# Editing a minibinder against a 4Fe-4S domain-containing protein

Target, a 4Fe-4S domain-containing protein (possibly one domain of it): MEGIETVAQLMCISAVTAPKSKGENFVKTRVLIGPAIKELAEAMTRFGERKKKKDFDRDARNIASSDAVVLIGIKDAKPLGLNCGACGFPDCQTLLQQERTTVEFTGPVCAFRLLDLGIALGSAVKTASMMNVDNRIMYRVGAGAVDLKLVDWDCVMGIPLSVTGKSIFFDR

Starting design, a 64-residue minibinder: GHHRDYEPLTREALDFLRRSGQDFSHLEEELQRMLQKIRRGEPLTREEIMTVEMILNNFRNQQH

Co-folded model of the target and the binder:
Amino acid sequence: MEGIETVAQLMCISAVTAPKSKGENFVKTRVLIGPAIKELAEAMTRFGERKKKKDFDRDARNIASSDAVVLIGIKDAKPLGLNCGACGFPDCQTLLQQERTTVEFTGPVCAFRLLDLGIALGSAVKTASMMNVDNRIMYRVGAGAVDLKLVDWDCVMGIPLSVTGKSIFFDR
Amino acid sequence: GHHRDYEPLTREALDFLRRSGQDFSHLEEELQRMLQKIRRGEPLTREEIMTVEMILNNFRNQQH
């Protein structure tokens, strides 16, 4: 049984099919297995040291022991066009005119598109939980993936997966 | 129910994955193996059935 990779891809399906504003999908997904996980963990440690950010080493150790990592993020999202100000700018044109800057993630991004990402993340981890696969949404995993250029997405979260020993897929 | 014909359901799930525009190659390979099992008269496992149903439920219930 290729159970953990199956769960990881079902999580990606949940993320892709989750509700999105105006039915427009800017959510991206990627599954990491094998040596790529260790490479990402090492990048997280280096990023934390370089940027003097706490807990990147802790989170790196956590994912190094994981069976898979699901990356879910958003890329080049078009503003919804509502001029609602939720992003902190007075209208969507002003948001679009901002210079894009990267600290850990690249922004600014329309608030409704970040909601789409949040709904996608929630849908994905619900799938993992229903299958009794241990999971946790970890922003530092996403930041490390961006720093490593593993993905060229704007805002990214990582979800390490581990076998719990008792799940629908691993119960025999 | 319990005696559902999973051949058309597995084909529908595979079609959804192929039309998604995303790389689901691992699941596509699993579904193709399931179609071969069905053709040989072999029963699907509970895990295989659940996989098909989860794919179908997600794509059929997609909202915009």

The site lay mainly along a helical stretch near the target's N-terminus. It ran from polar Glu5, Thr6 and Gln9, through hydrophobic Leu10 and Ile13, to Val16 and Thr17, with Thr127 and Met131 alongside.

All structures and effects described here came from computation, and none was measured in an experiment. Each trial was compared with the reference, meaning the best design up to that point. Edited residues always belong to the binder.

## Trial 1: phenylalanine 59 to valine

Changing phenylalanine 59 to valine, in helix 3, decreased predicted affinity. The ring had rested against target Ile13 and Thr17, whereas valine only grazed Thr17 and was probably too short to fill the space. New contacts elsewhere, including binder Phe16 against target Thr17, did not compensate, and the edit was dropped.

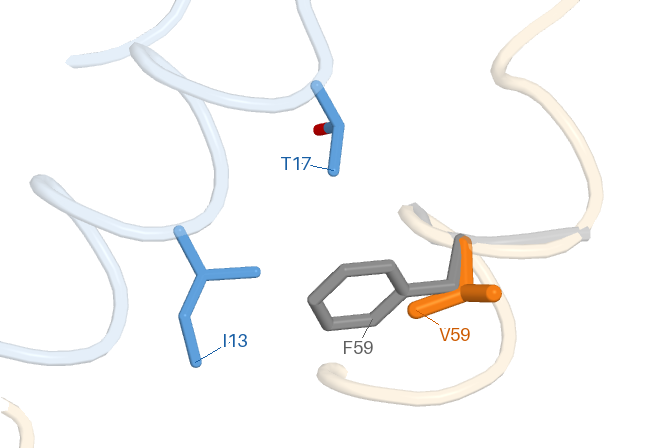
Phenylalanine 59 to valine near target Ile13 and Thr17, with the old side chain gray, the new one orange and target residues blue. In every panel, a dashed line is a polar contact in that particular model; the discussion ignores those that don't recur across predictions.

## Trial 2: histidine 26 to lysine, phenylalanine 59 to tyrosine

Together, histidine 26 to lysine and phenylalanine 59 to tyrosine were predicted to be very harmful. In helix 2, His26 had lain against target Glu5, Thr6 and Gln9, with hydrogen bonds to Thr6 and, through backbone, Gln9. Lysine retained only the Glu5 contact, while tyrosine still covered target Ile13 and Thr17. That points toward position 26, although burying the tyrosine hydroxyl may also have been costly. Neither edit was kept.

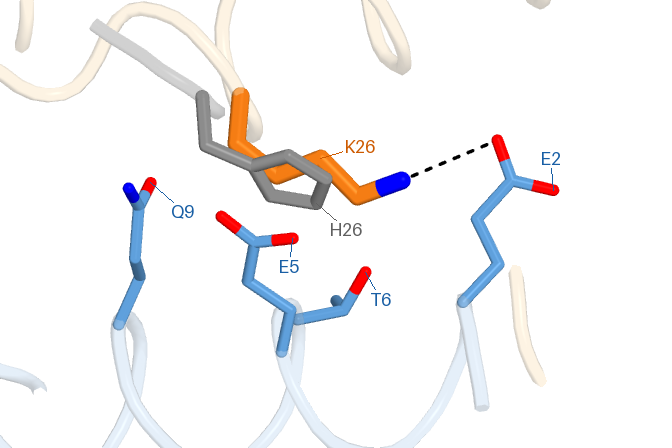
Histidine 26 to lysine beside target Glu2, Glu5, Thr6 and Gln9.

## Trial 3: glutamine 63 to arginine

Glutamine 63 to arginine, in the C-terminal tail, was predicted to be harmless but brought no gain. Glutamine had touched target Pro19, and arginine found no stable partner, so this peripheral contact seemed to matter little. The reference stood.

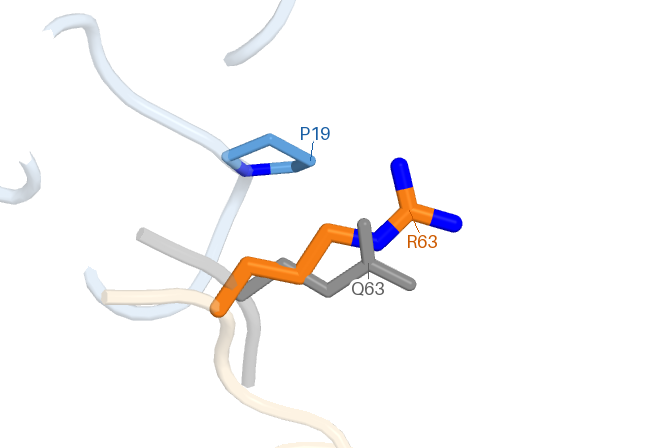
Glutamine 63 to arginine near target Pro19.

## Trial 4: histidine 26 to leucine

Predicted affinity decreased on changing histidine 26 to leucine. Leucine lost histidine's hydrogen bonds and only brushed target Gln9. The neighboring binder Leu27 also lost its backbone hydrogen bond to target Gln9 and its contact with Ile13. Hydrophobicity alone apparently could not replace histidine, which stayed.

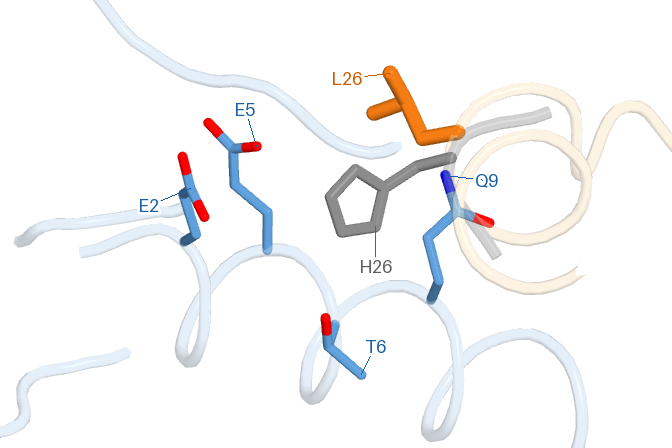
Histidine 26 to leucine with target Glu2, Glu5, Thr6 and Gln9.

## Trial 5: phenylalanine 24 to leucine, histidine 26 to threonine

Pairing phenylalanine 24 to leucine with histidine 26 to threonine was predicted to be harmful. Loop residue 24 shifted from target Cys12 and Ile13 to Gln9 and Ile13. Thr26 hydrogen-bonded to target Gln9 and still met Glu5, but no longer reached Thr6. Either smaller side chain could have fitted the helix less well, and both were discarded.

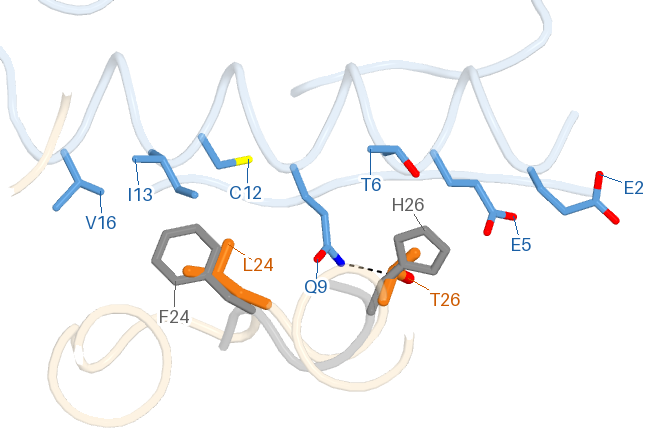
Histidine 26 to threonine and phenylalanine 24 to leucine, with target residues including Thr6, Gln9, Cys12 and Ile13.

## Trial 6: histidine 26 to phenylalanine, threonine 51 to valine

Histidine 26 to phenylalanine plus threonine 51 to valine left predicted affinity about the same. Phe26 gave up the hydrogen bonds but spread across target Glu2, Glu5, Thr6 and Gln9. In helix 3, Thr51 had skimmed target Thr6, Leu10 and Phe169, while valine settled against Phe169 alone. The edits could have been individually neutral or could have cancelled, and the reference was unchanged.

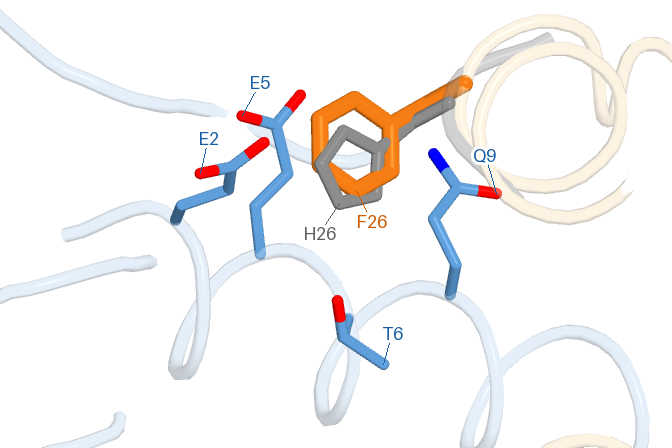
Histidine 26 to phenylalanine beside target Glu2, Glu5, Thr6 and Gln9.

## Trial 7: phenylalanine 59 to arginine

Switching phenylalanine 59 to arginine was predicted to be harmful. Like valine, arginine lost target Ile13 and made only glancing contact with Thr17. Since arginine is long, the result suggests that this spot needed a broad nonpolar face as well as reach. Phe59 remained.

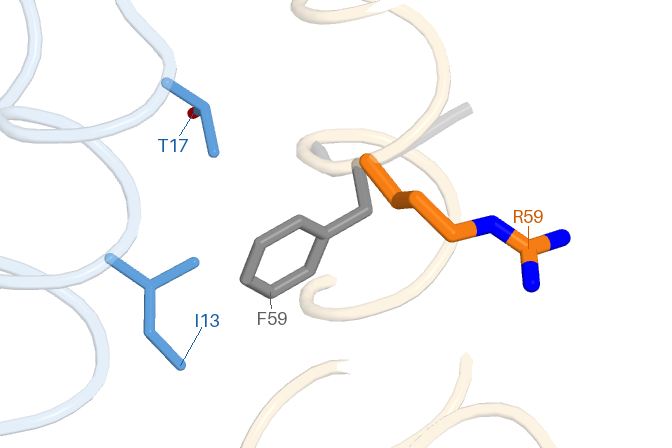
Phenylalanine 59 to arginine near target Ile13 and Thr17.

## Trial 8: histidine 26 to phenylalanine

On its own, histidine 26 to phenylalanine increased predicted affinity. The ring stayed against target Glu5, Thr6 and Gln9, although histidine's hydrogen bonds disappeared, as did binder Leu27's backbone bond to Gln9. Polar side chains still expose carbon surface, and phenylalanine may have covered it at a lower desolvation cost than histidine. The comparison with trial 6 suggests that Val51 had offset this benefit. The Phe26 design became the reference.

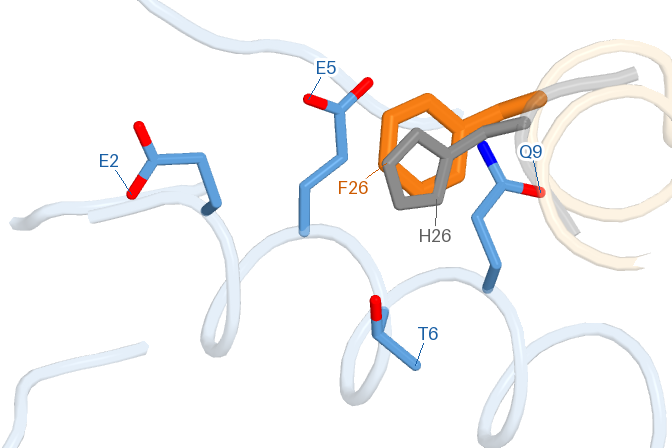
Histidine 26 to phenylalanine with target Glu2, Glu5, Thr6 and Gln9.

## Trial 9: glutamate 30 to glutamine, methionine 54 to phenylalanine

Combining glutamate 30 to glutamine with methionine 54 to phenylalanine was predicted to be helpful. Residue 30, in helix 2, hydrogen-bonded to target Thr6 before and after. In helix 3, the reference's Met54 had contacted target Leu10 and Met131, and phenylalanine added Ile13 and Thr127. Binder Gln22 also gained a hydrogen bond to the backbone of target Val27, and Phe26 reached target Glu2.

The ring plausibly filled the hydrophobic patch better, but removing a negative charge near target Glu2 and Glu5 could also have helped. Neither edit was tested alone, and both were carried into the new reference.

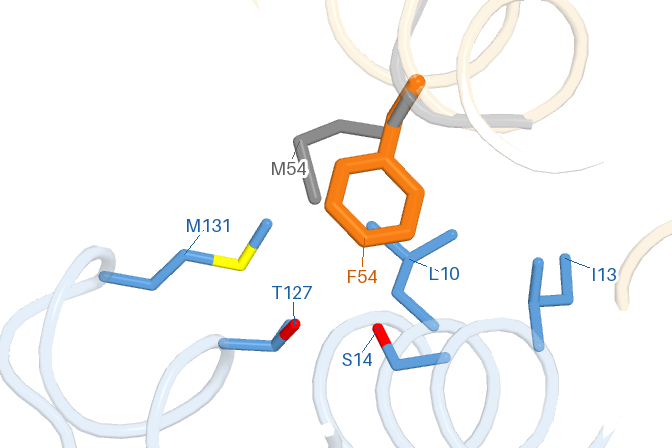
Methionine 54 to phenylalanine among target Leu10, Ile13, Ser14, Thr127 and Met131.

## Trial 10: isoleucine 55 to tryptophan

A large decrease in predicted affinity followed the change of isoleucine 55 to tryptophan in helix 3. Isoleucine had only grazed target Leu10, and tryptophan pressed against Ile13. Meanwhile, binder Asn58 lost its contact with Ile13, and binder Gln22 lost target Val16 and Val27. The bulky indole probably crowded the interface, and it was not kept.

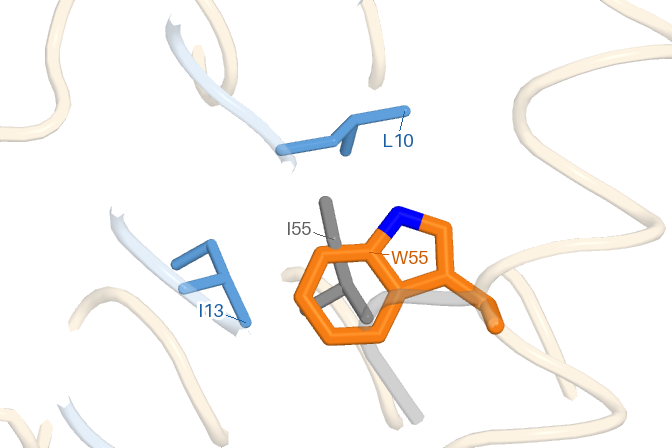
Isoleucine 55 to tryptophan near target Leu10 and Ile13.

## Trial 11: phenylalanine 26 to glutamine

Changing phenylalanine 26 to glutamine decreased predicted affinity. Broad contact with target Glu2, Glu5, Thr6 and Gln9 gave way to a hydrogen bond with Glu5, and binder Arg33 lost its salt bridge to target Glu2. A flat ring again seemed to suit this surface better than a flexible chain, and Phe26 stayed.

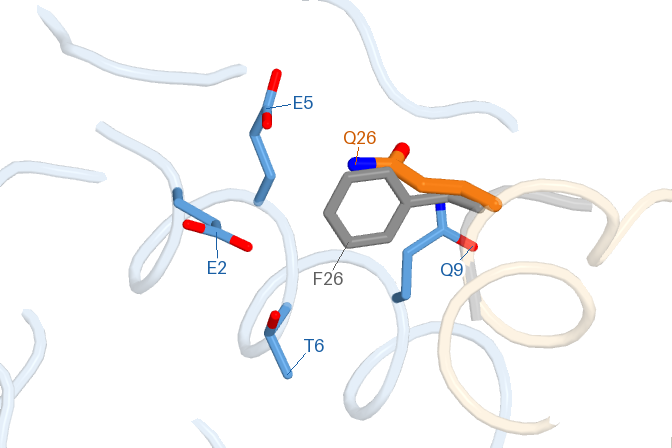
Phenylalanine 26 to glutamine beside target Glu2, Glu5, Thr6 and Gln9.

## Trial 12: leucine 27 to glutamine

Leucine 27 to glutamine, in helix 2, was predicted to be very harmful. Leucine had sat against target Gln9, Leu10 and Ile13, but glutamine kept only Gln9. The links from binder Gln30 to target Thr6, and from binder Phe26 and Arg33 to target Glu2, also vanished. An amide likely suited the hydrophobic center poorly and unsettled its neighbors. Leu27 was retained.

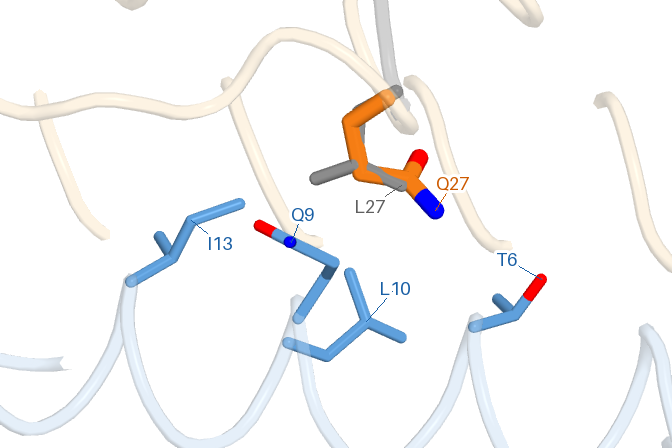
Leucine 27 to glutamine with target Thr6, Gln9, Leu10 and Ile13.

## Trial 13: asparagine 61 to arginine, glutamine 62 to alanine

Predicted affinity hardly moved with asparagine 61 to arginine and glutamine 62 to alanine. At the end of helix 3, Asn61 had lacked a stable partner, while arginine hydrogen-bonded to target Thr17 and its backbone. Ala62 still touched Thr17 but lost glutamine's bond to the backbone of target Val16. Gain and loss may have balanced, and the pair was not adopted.

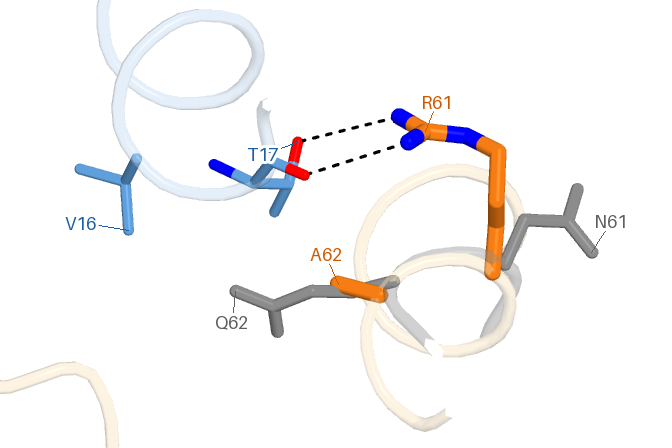
Glutamine 62 to alanine and asparagine 61 to arginine near target Val16 and Thr17.

## Trial 14: leucine 17 to valine

Shortening leucine 17 to valine, in helix 1, was predicted to be harmless, with no benefit. Both side chains only brushed target Ile13, so there was probably little to lose. The reference kept leucine.

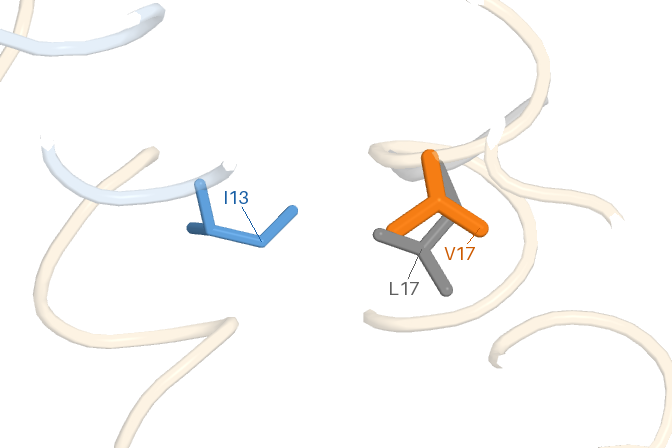
Leucine 17 to valine near target Ile13.

## Trial 15: glutamine 22 to threonine

The loop edit glutamine 22 to threonine left predicted affinity essentially unchanged. Threonine stayed against target Val16 but lost the hydrogen bonds to Val27 and Thr29. Such bonds at an interface's rim may add little because water competes for them. Gln22 stayed.

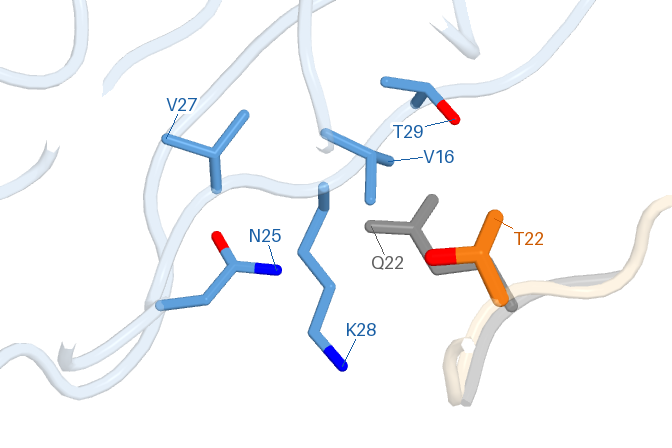
Glutamine 22 to threonine with target Val16, Asn25, Val27, Lys28 and Thr29.

## Trial 16: phenylalanine 54 to tryptophan, isoleucine 55 to valine

With phenylalanine 54 to tryptophan and isoleucine 55 to valine, predicted affinity decreased sharply. Trp54 kept phenylalanine's partners and added a hydrogen bond to the backbone of target Leu10. Residue 55 moved its light contact from target Leu10 to Ile13, and binder Gln62 lost its bond to target Val16. These modest shifts do not explain so large a loss or show which edit caused it. Both were dropped.

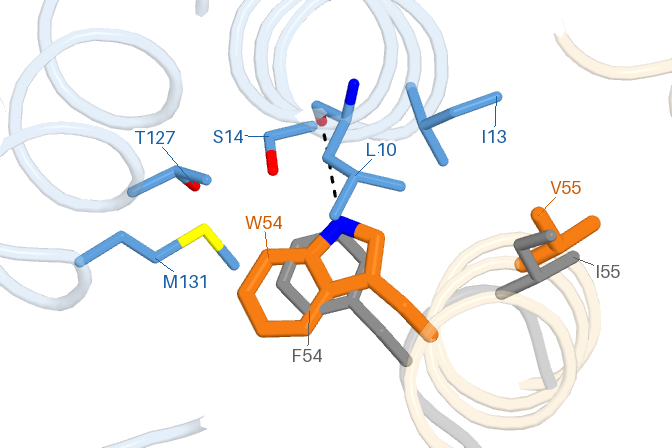
Phenylalanine 54 to tryptophan and isoleucine 55 to valine among target Leu10, Ile13, Ser14, Thr127 and Met131.

## Trial 17: glutamate 47 to alanine, phenylalanine 59 to threonine

The helix 3 edits glutamate 47 to alanine and phenylalanine 59 to threonine were together predicted to be very harmful. Glu47 had skimmed target Gly3, whereas alanine met Ile168 and Phe169. Thr59 lost target Ile13 and Thr17. Trials 1 and 7 make the missing ring the likelier cause, though a contribution from Ala47 cannot be excluded. Neither was kept.

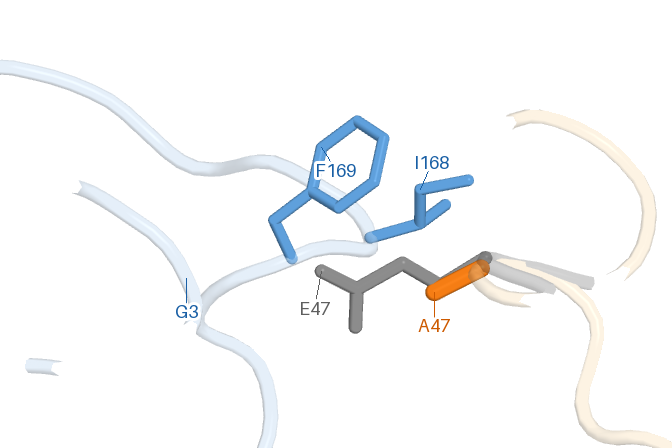
Glutamate 47 to alanine with target Gly3, Ile168 and Phe169.

## The final design and what the target wants

The best design came from trial 9: GHHRDYEPLTREALDFLRRSGQDFSFLEEQLQRMLQKIRRGEPLTREEIMTVEFILNNFRNQQH

It carried histidine 26 to phenylalanine, glutamate 30 to glutamine and methionine 54 to phenylalanine. Its predicted affinity was far above the starting design's, and its interface was modelled with confidence.

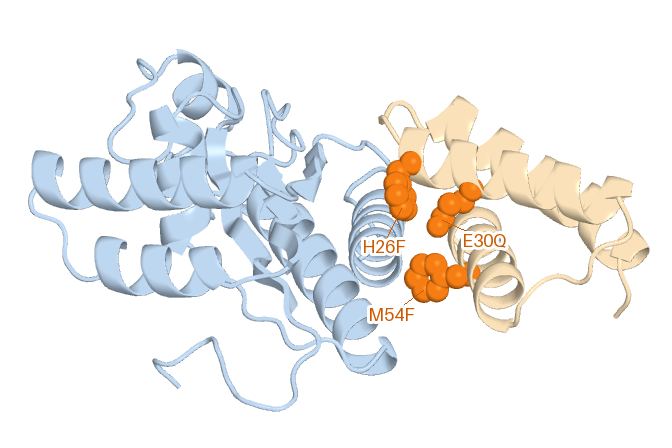
The final complex, with the target pale blue, the binder pale orange and side chains that differ from the start as orange spheres.

The predictions favored nonpolar coverage along the target helix. The clearest preferences in the binder were for Phe26 across target Glu2, Glu5, Thr6 and Gln9, for Leu27 against target Leu10 and Ile13, and for Phe59 over target Ile13 and Thr17. Binder Phe54, spanning target Leu10 and Met131, was favored together with Gln30, which hydrogen-bonded to target Thr6. Binder Phe24, Arg33, Met50 and Asn58 also lined the interface but were never edited alone.

The edits tried at binder positions 17, 22 and 61 to 63 made little difference. The predictions argued against nonaromatic side chains at 26 or 59, a polar one at 27, tryptophan at 55, and Trp54 paired with Val55. Overall, they favored well-fitted hydrophobic contact over extra bulk or extra hydrogen bonds.